The target is 6-carboxy-5,6,7,8-tetrahydropterin synthase, an enzyme from Myxococcia. Its binding site spans several strands, the loops beside them and a helical stretch, and the design set against it is a 93-residue minibinder. Nothing here is measured in the laboratory: all structures and binding effects are computational predictions.

Target sequence: MYAIEIGHNIEMAHRLSSPSSPEKCVSIHGHSWWVTVRIASPALDEEGMLIEFGRFKRAWRGWLDDHLDHHLVLRRGDPIADAIVSVQPDARIFLVDGNPTTELLARLLFRQAEATLADLEPAVAARVVHVHLRETLVNAASWDGGGEAH

Starting binder sequence: GRIEEIAEKMLKLIPNLKVDDPAQQLQRQWLLLMVPAFDEAMKTKNEELAKALMNEFEAQKEYLKNADDDDENVEEWIEALEEILELFRELFQ

Structure prediction before any mutation:
Amino acid sequence: MYAIEIGHNIEMAHRLSSPSSPEKCVSIHGHSWWVTVRIASPALDEEGMLIEFGRFKRAWRGWLDDHLDHHLVLRRGDPIADAIVSVQPDARIFLVDGNPTTELLARLLFRQAEATLADLEPAVAARVVHVHLRETLVNAASWDGGGEAH
Amino acid sequence: GRIEEIAEKMLKLIPNLKVDDPAQQLQRQWLLLMVPAFDEAMKTKNEELAKALMNEFEAQKEYLKNADDDDENVEEWIEALEEILELFRELFQ
Repeated sequence: MYAIEIGHNIEMAHRLSSPSSPEKCVSIHGHSWWVTVRIASPALDEEGMLIEFGRFKRAWRGWLDDHLDHHLVLRRGDPIADAIVSVQPDARIFLVDGNPTTELLARLLFRQAEATLADLEPAVAARVVHVHLRETLVNAASWDGGGEAH
Repeated sequence: GRIEEIAEKMLKLIPNLKVDDPAQQLQRQWLLLMVPAFDEAMKTKNEELAKALMNEFEAQKEYLKNADDDDENVEEWIEALEEILELFRELFQ
């Protein structure tokens, strides 16, 4: 298997909430996150590449910039989202299903990297095989696709 | 009134918190939006939303107390949050 890795920084805030215990939350806080995507293939194209780095980088970073960079990530249904939107309808909020933990964000990023790669129609059977999401110098989470397709 | 006093206190304290890195700057930006959000929740008599905002400030204080960081900025943030929370508690008592 050939593989490449692409890294990118995201300045992103998140809040962890519980619908059943709203007073028990991990409040809004931000990190300088580092996401690494690993793409693998059993073969290379005629130019000796899995995919041209610049093509994936531009598409991937564009999505991150538009959806996560300088955004507040919240669970869908978090009342803080409604509070903010009531006074700033164009606020940079990104809603996810489930608590936006580092683990769930790693999976979300894996799935989005897959969609980004698929849209580029690589010439070889290239696939995303791993996402590593570093929250701080000492905390990180990863997801490798788990074999689930859902 | 008391509601305006809370909003004025938040507006004076949050912008003046020292920030050392991009993550703290982002956090301050989101806290600043909580001020008009609180005012809007009270104007529309959305007590549930106002309590959610109070709970968020309480969670912020607890997060900062448990942070592995003795930065003077953190202590200043905790003090500001405690003052704001006292006003919130008087409002809901």

The binder meets the target with two helices. Helix 2 runs from the target's strands, around E11 to A13 and H29 to H31, across to the target helix that carries I80, A83, I84 and V87. Helix 3 lies against target P79 and A83 and reaches R15 and the loop residues S27 and I28. Each trial makes substitutions in the best design so far and is compared with it.

## Trial 1: A37S+E56D

Binder A37 rests against target A83. Binder E56 forms a salt bridge with target R15, lies against S27 and I28, and hydrogen-bonds to the I28 backbone.

The variant ranks far lower and cannot be placed on the target with confidence. Aspartate keeps the charge but is one carbon shorter, so it may not reach both polar partners, while serine brings a hydroxyl to a nonpolar contact. Either substitution, or both, could be responsible.

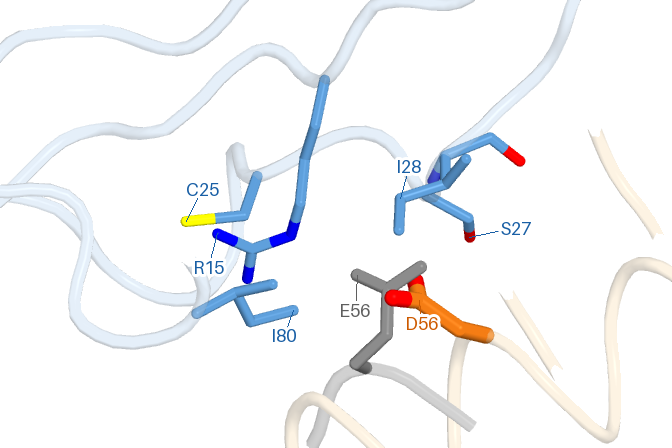
Binder E56D beside target R15, S27 and I28, with the old side chain in gray, the new one in orange and target residues in blue. The close-ups each come from a single predicted structure, whose polar contacts are dashed; the text goes by what most predictions agree on, which may be fewer bonds.

## Trial 2: E56R

Arginine replaces the binder glutamate that pairs with target R15 and the I28 backbone.

This design is predicted to bind far worse. No reliable bound arrangement emerges, plausibly because a positive side chain now faces the positive R15, turning attraction into repulsion.

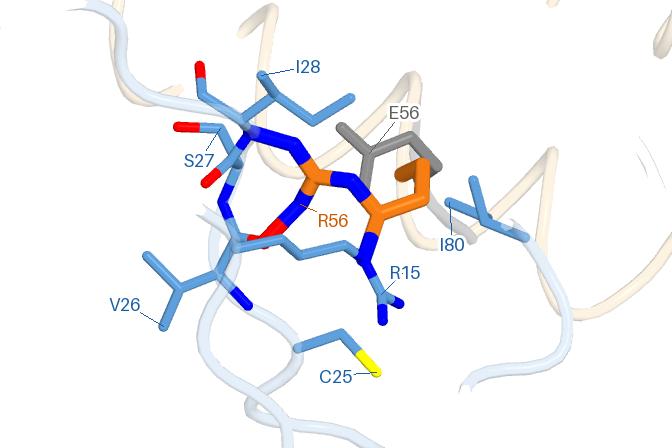
Binder E56R with target R15, S27, I28 and I80.

## Trial 3: W30D

Binder W30, on helix 2, spreads its ring across target I28, H71, L72, I84, A91, R92 and I93. Here it becomes aspartate.

The substitution is predicted to be harmful, and the binder's position becomes uncertain. Much of this patch is hydrophobic, so a small charged group probably covers it poorly and is costly to bury.

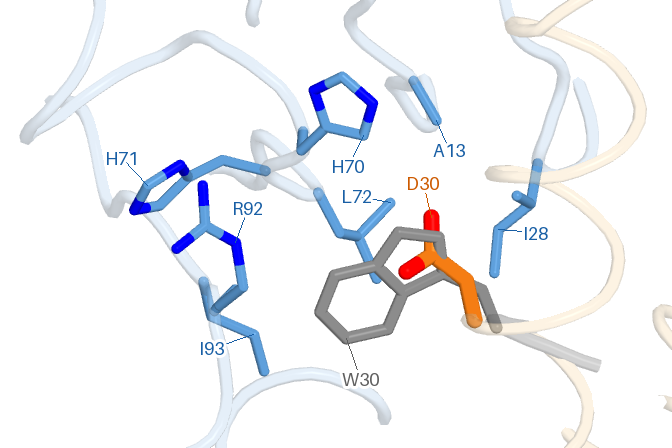
Binder W30D with target I28, H71, L72 and R92.

## Trial 4: Q60I

On helix 3, binder Q60 touches target S27 and hydrogen-bonds to it. Isoleucine takes its place.

The design ranks lower, with no dependable model of the complex. Isoleucine's branched, nonpolar side chain cannot make that hydrogen bond and may be a poor neighbour for the serine.

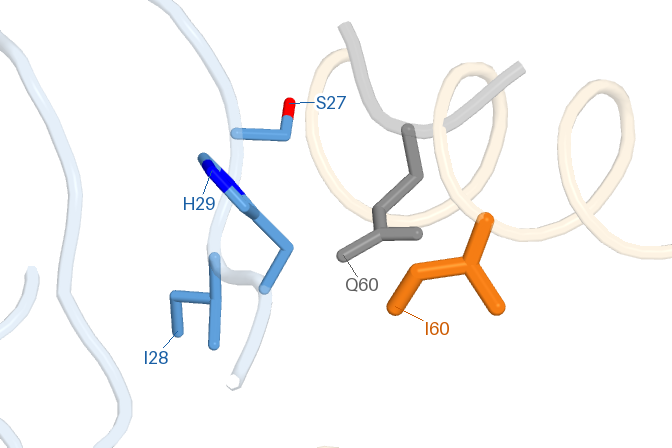
Binder Q60I with target S27, I28 and H29.

## Trial 5: E56Y

Binder E56, the partner of target R15 and the S27–I28 loop, becomes tyrosine.

Predicted binding is worse, so the starting design remains the best so far. The variant's contacts cannot be assigned reliably. Tyrosine can hydrogen-bond, but it is bulky and neutral, and the missing negative charge is a likely cause.

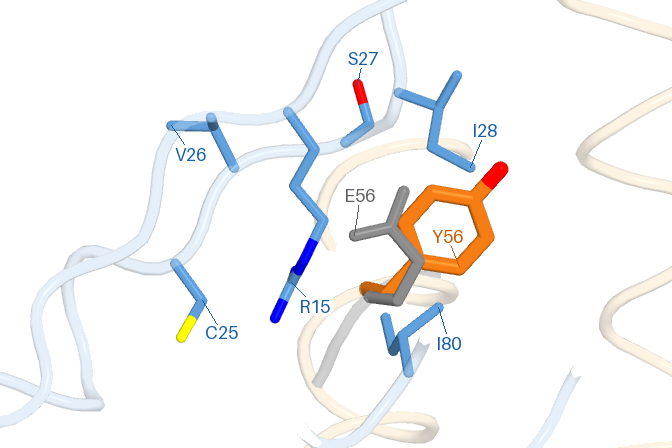
Binder E56Y with target R15, S27, I28 and I80.

## Trial 6: L49M

Binder L49, on helix 3, sits against P79 and A83 of the target helix. The trial swaps it for methionine.

The variant ranks higher and becomes the best design so far. M49 keeps the contact with target A83 and touches D82 instead of P79. Elsewhere, binder M34 gains target I28 and binder A37 gains target V87, while binder P36 and A59 lose target V87 and C25, respectively. A flexible, unbranched side chain may let the helices settle together more comfortably.

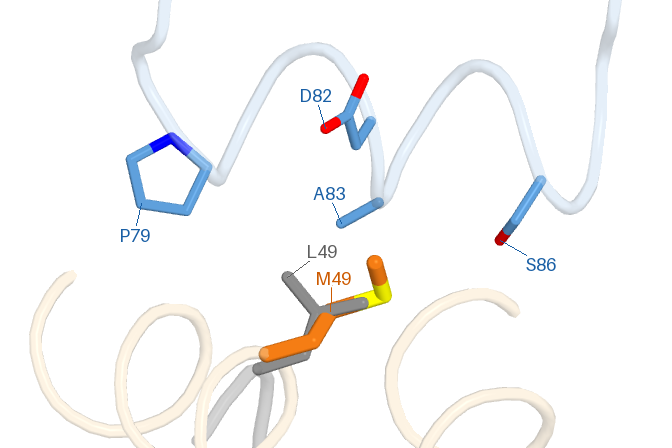
Binder L49M with target P79, D82, A83 and S86.

## Trial 7: A23S+M49L

Binder A23 lies against target G30 and H31, and binder M49 against target D82 and A83. The first gains a hydroxyl and the second returns to leucine.

Together they are predicted to be harmful, and M49 stays. S23 touches the same residues as alanine, L49 shifts back to target P79 and A83, and binder L53 loses target I80. Undoing the previous gain could account for the drop, so serine's own effect is unresolved.

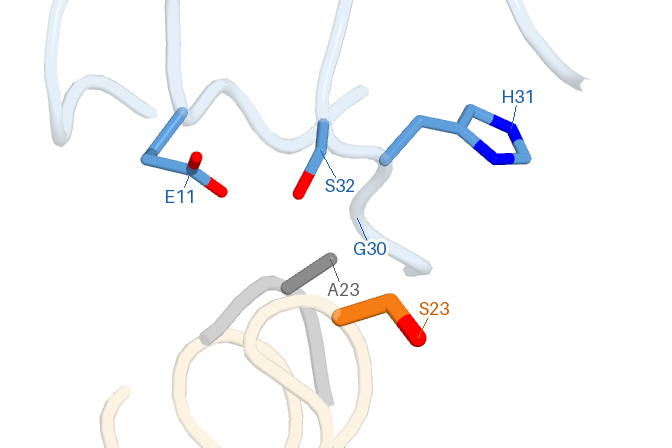
Binder A23S with target E11, G30, H31 and S32.

## Trial 8: L26R+M34F

Both positions are on binder helix 2. L26 covers target M12, A13 and H70, while M34 meets target I28, I80 and I84.

The pair ranks far lower. R26 finds no lasting partner on the target, whereas F34 keeps methionine's neighbours. Binder W30 also loses target H71, and binder P36 regains target V87. Losing leucine's hydrophobic fit looks the likelier cause, although neither substitution is tested alone.

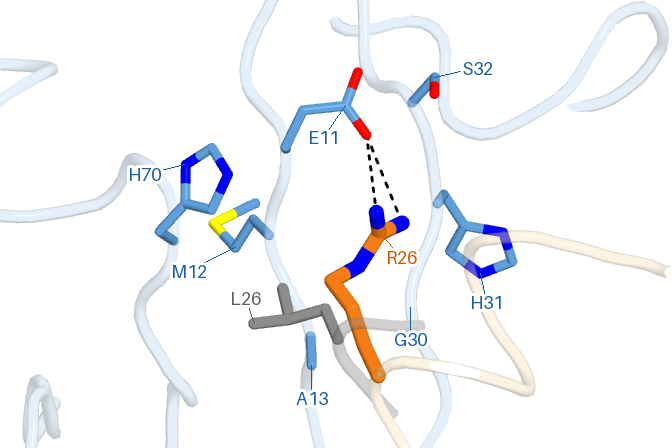
Binder L26R with target E11, M12, A13 and H70.

## Trial 9: A37G

The methyl group of binder A37 touches target A83 and V87. Glycine removes it.

The design is predicted to bind worse. G37 only grazes target A83, S86 and V87, though binder P36 picks up V87. The methyl probably fills a small space between the helices, and glycine may also make the binder helix less stable.

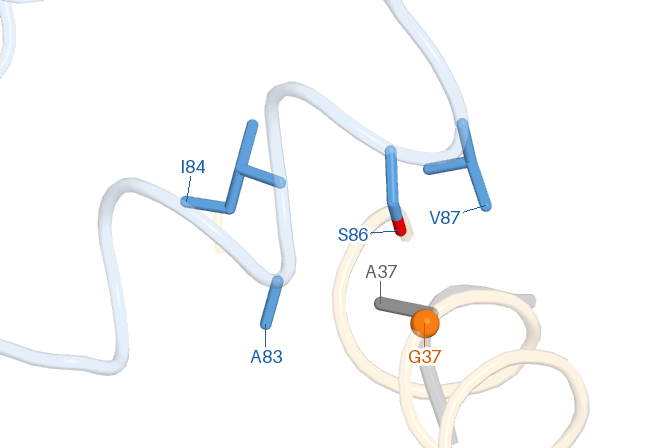
Binder A37G with target A83, I84, S86 and V87.

## Trial 10: A37F

The same binder alanine, next to target A83 and V87, now becomes phenylalanine.

This variant ranks far lower and has no convincing placement on the target. The ring is probably too large for the gap. Taken with the glycine result, this suggests a space that suits a methyl group and little more.

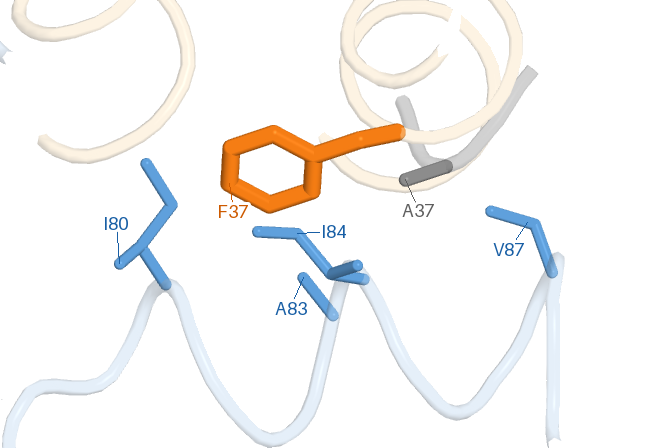
Binder A37F with target I80, A83, I84 and V87.

## Trial 11: W30I

Isoleucine replaces binder W30, whose ring spans the target patch around I28, L72 and I84.

The substitution is predicted to be helpful and is carried forward with L49M. I30 has a much smaller footprint, touching target L72. Binder P36 gains target V87, and binder M34 loses target I28. The contacts alone do not explain the improvement. Since aspartate ranks lower here, the position may need hydrophobic character more than size, with isoleucine easier to accommodate than tryptophan.

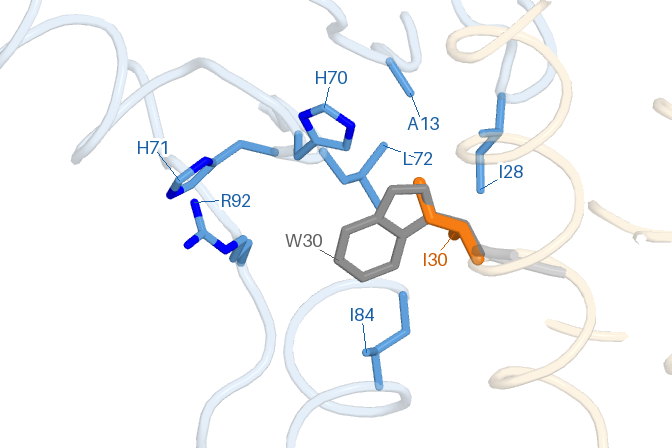
Binder W30I with target I28, H71, L72 and I84.

## Trial 12: Y63H+E76Q

Binder Y63 is on helix 3 and binder E76 on helix 4. Neither is in sustained contact with the target.

The variant ranks higher, and both substitutions join the best design so far. The new residues also stay off the target. Elsewhere, binder Q27, L33 and E48 gain contacts with target G30, I84 and P79, respectively, while binder Q60 loses its hydrogen bond to target S27, so that bond appears dispensable. An indirect effect on the binder's shape or charge is possible, but neither substitution can be credited separately.

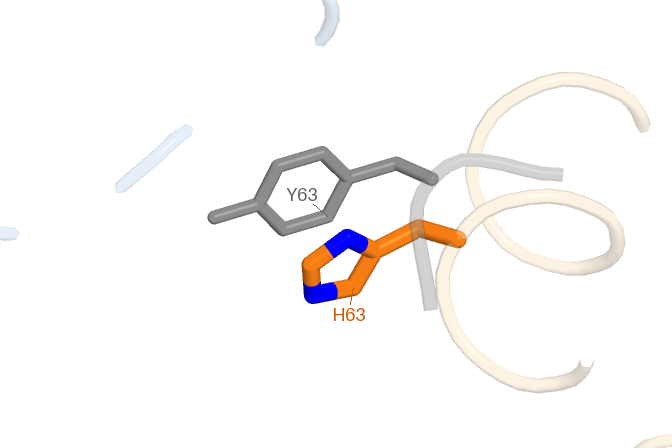
Binder Y63H, with no target residue near enough to be drawn.

## Trial 13: L53R+E56N

Binder L53 nestles against target I80 and A83. One helical turn along, binder E56 pairs with target R15, bonds to the I28 backbone and touches S27, I28 and I80.

The double substitution is predicted to bind far worse, leaving the bound arrangement uncertain. Arginine brings charge to a hydrophobic contact, and asparagine removes the charge that complements R15. Both are plausible causes, and their shares cannot be separated.

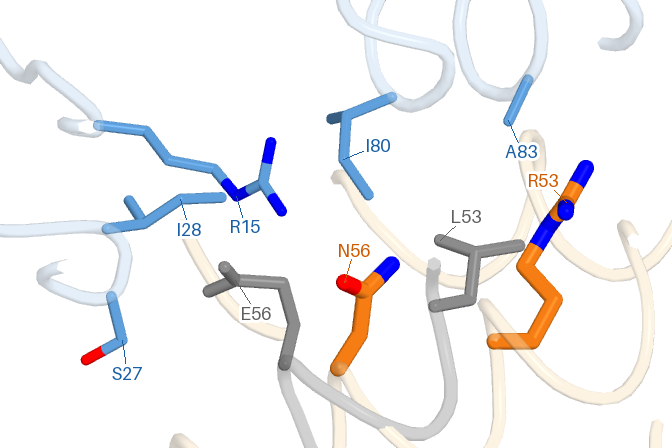
Binder L53R+E56N, laid onto the earlier design's pose, with target R15, S27, I28, I80 and A83.

## Trial 14: E56L

Leucine replaces binder E56, which links target R15 with the S27–I28 loop.

The design ranks lower. L56 still fits against target C25, S27, I28 and I80, but makes neither the salt bridge nor the backbone hydrogen bond. Other contacts shift too: binder Q27 moves from target H29 and G30 to I28, and binder I30 loses target I28. Nonpolar contact apparently cannot make up for glutamate's polar interactions.

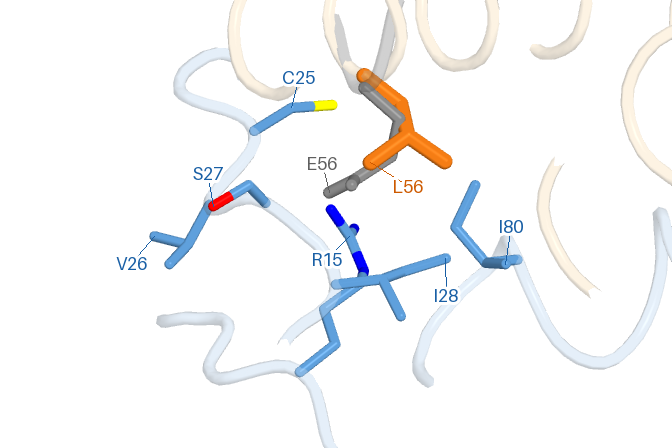
Binder E56L with target R15, C25, S27, I28 and I80.

## Trial 15: M34L+E56L

Binder M34 now only brushes target I28, while binder E56 holds target R15 and the I28 backbone. Both become leucine.

The combination is predicted to be harmful and is not kept. L34 reaches target I84, and L56 lies against target S27, I28 and I80. Binder A59 and Q60 gain contacts around target S27, but binder Q27 loses target H29 and G30, and binder E48 loses target P79. The result is consistent with the cost of E56L alone, and the effect of M34L itself remains unknown.

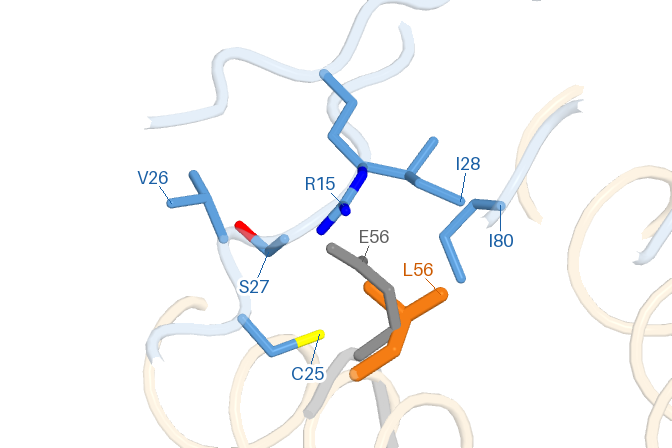
Binder E56L with target R15, V26, S27, I28 and I80.

## The resulting design

The best design overall comes from trial 12 and carries W30I+L49M+Y63H+E76Q. It ranks far higher than the starting design, and its interface is predicted with confidence.

Final binder sequence: GRIEEIAEKMLKLIPNLKVDDPAQQLQRQILLLMVPAFDEAMKTKNEEMAKALMNEFEAQKEHLKNADDDDENVEQWIEALEEILELFRELFQ

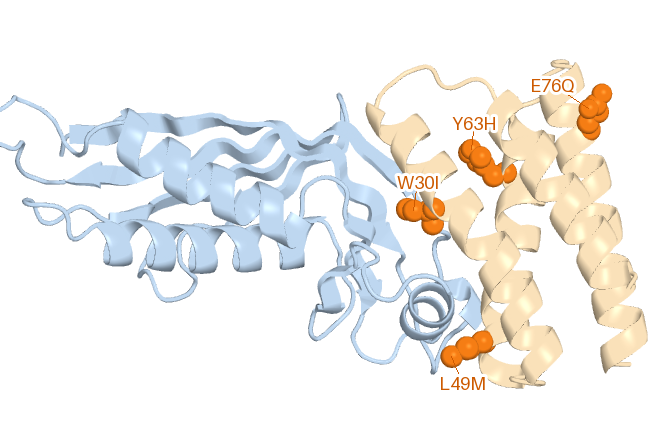
The whole final complex, with the target in pale blue, the binder in pale orange and side chains that differ from the start as orange spheres.

## What this target wants from a binder

On binder helix 3, the predictions favor glutamate at position 56, where it can pair with target R15 and hydrogen-bond to the I28 backbone at once. Every variant that replaces it ranks lower, whether the substitution comes alone or with another. Nearby, they favor hydrophobic side chains against the target helix: methionine over leucine at 49, facing target D82 and A83, with leucine retained at 53, facing target I80 and A83.

On binder helix 2, they favor nonpolar residues of suitable size: isoleucine at 30 against target I28 and L72, alanine at 37 against target A83 and V87, and probably leucine at 26 against target M12, A13 and H70. In the final model, binder A23 and Q27 add hydrogen bonds to target E11 and the G30 backbone, respectively. Away from the interface, binder H63 and Q76 are favored as a pair, for reasons that remain unclear.

The predictions argue against removing or reversing the charge at binder position 56, and against aspartate at 30, isoleucine at 60, and glycine or a large ring at 37. Arginine at the hydrophobic positions 26 and 53 also looks best avoided, although that evidence comes only from paired substitutions.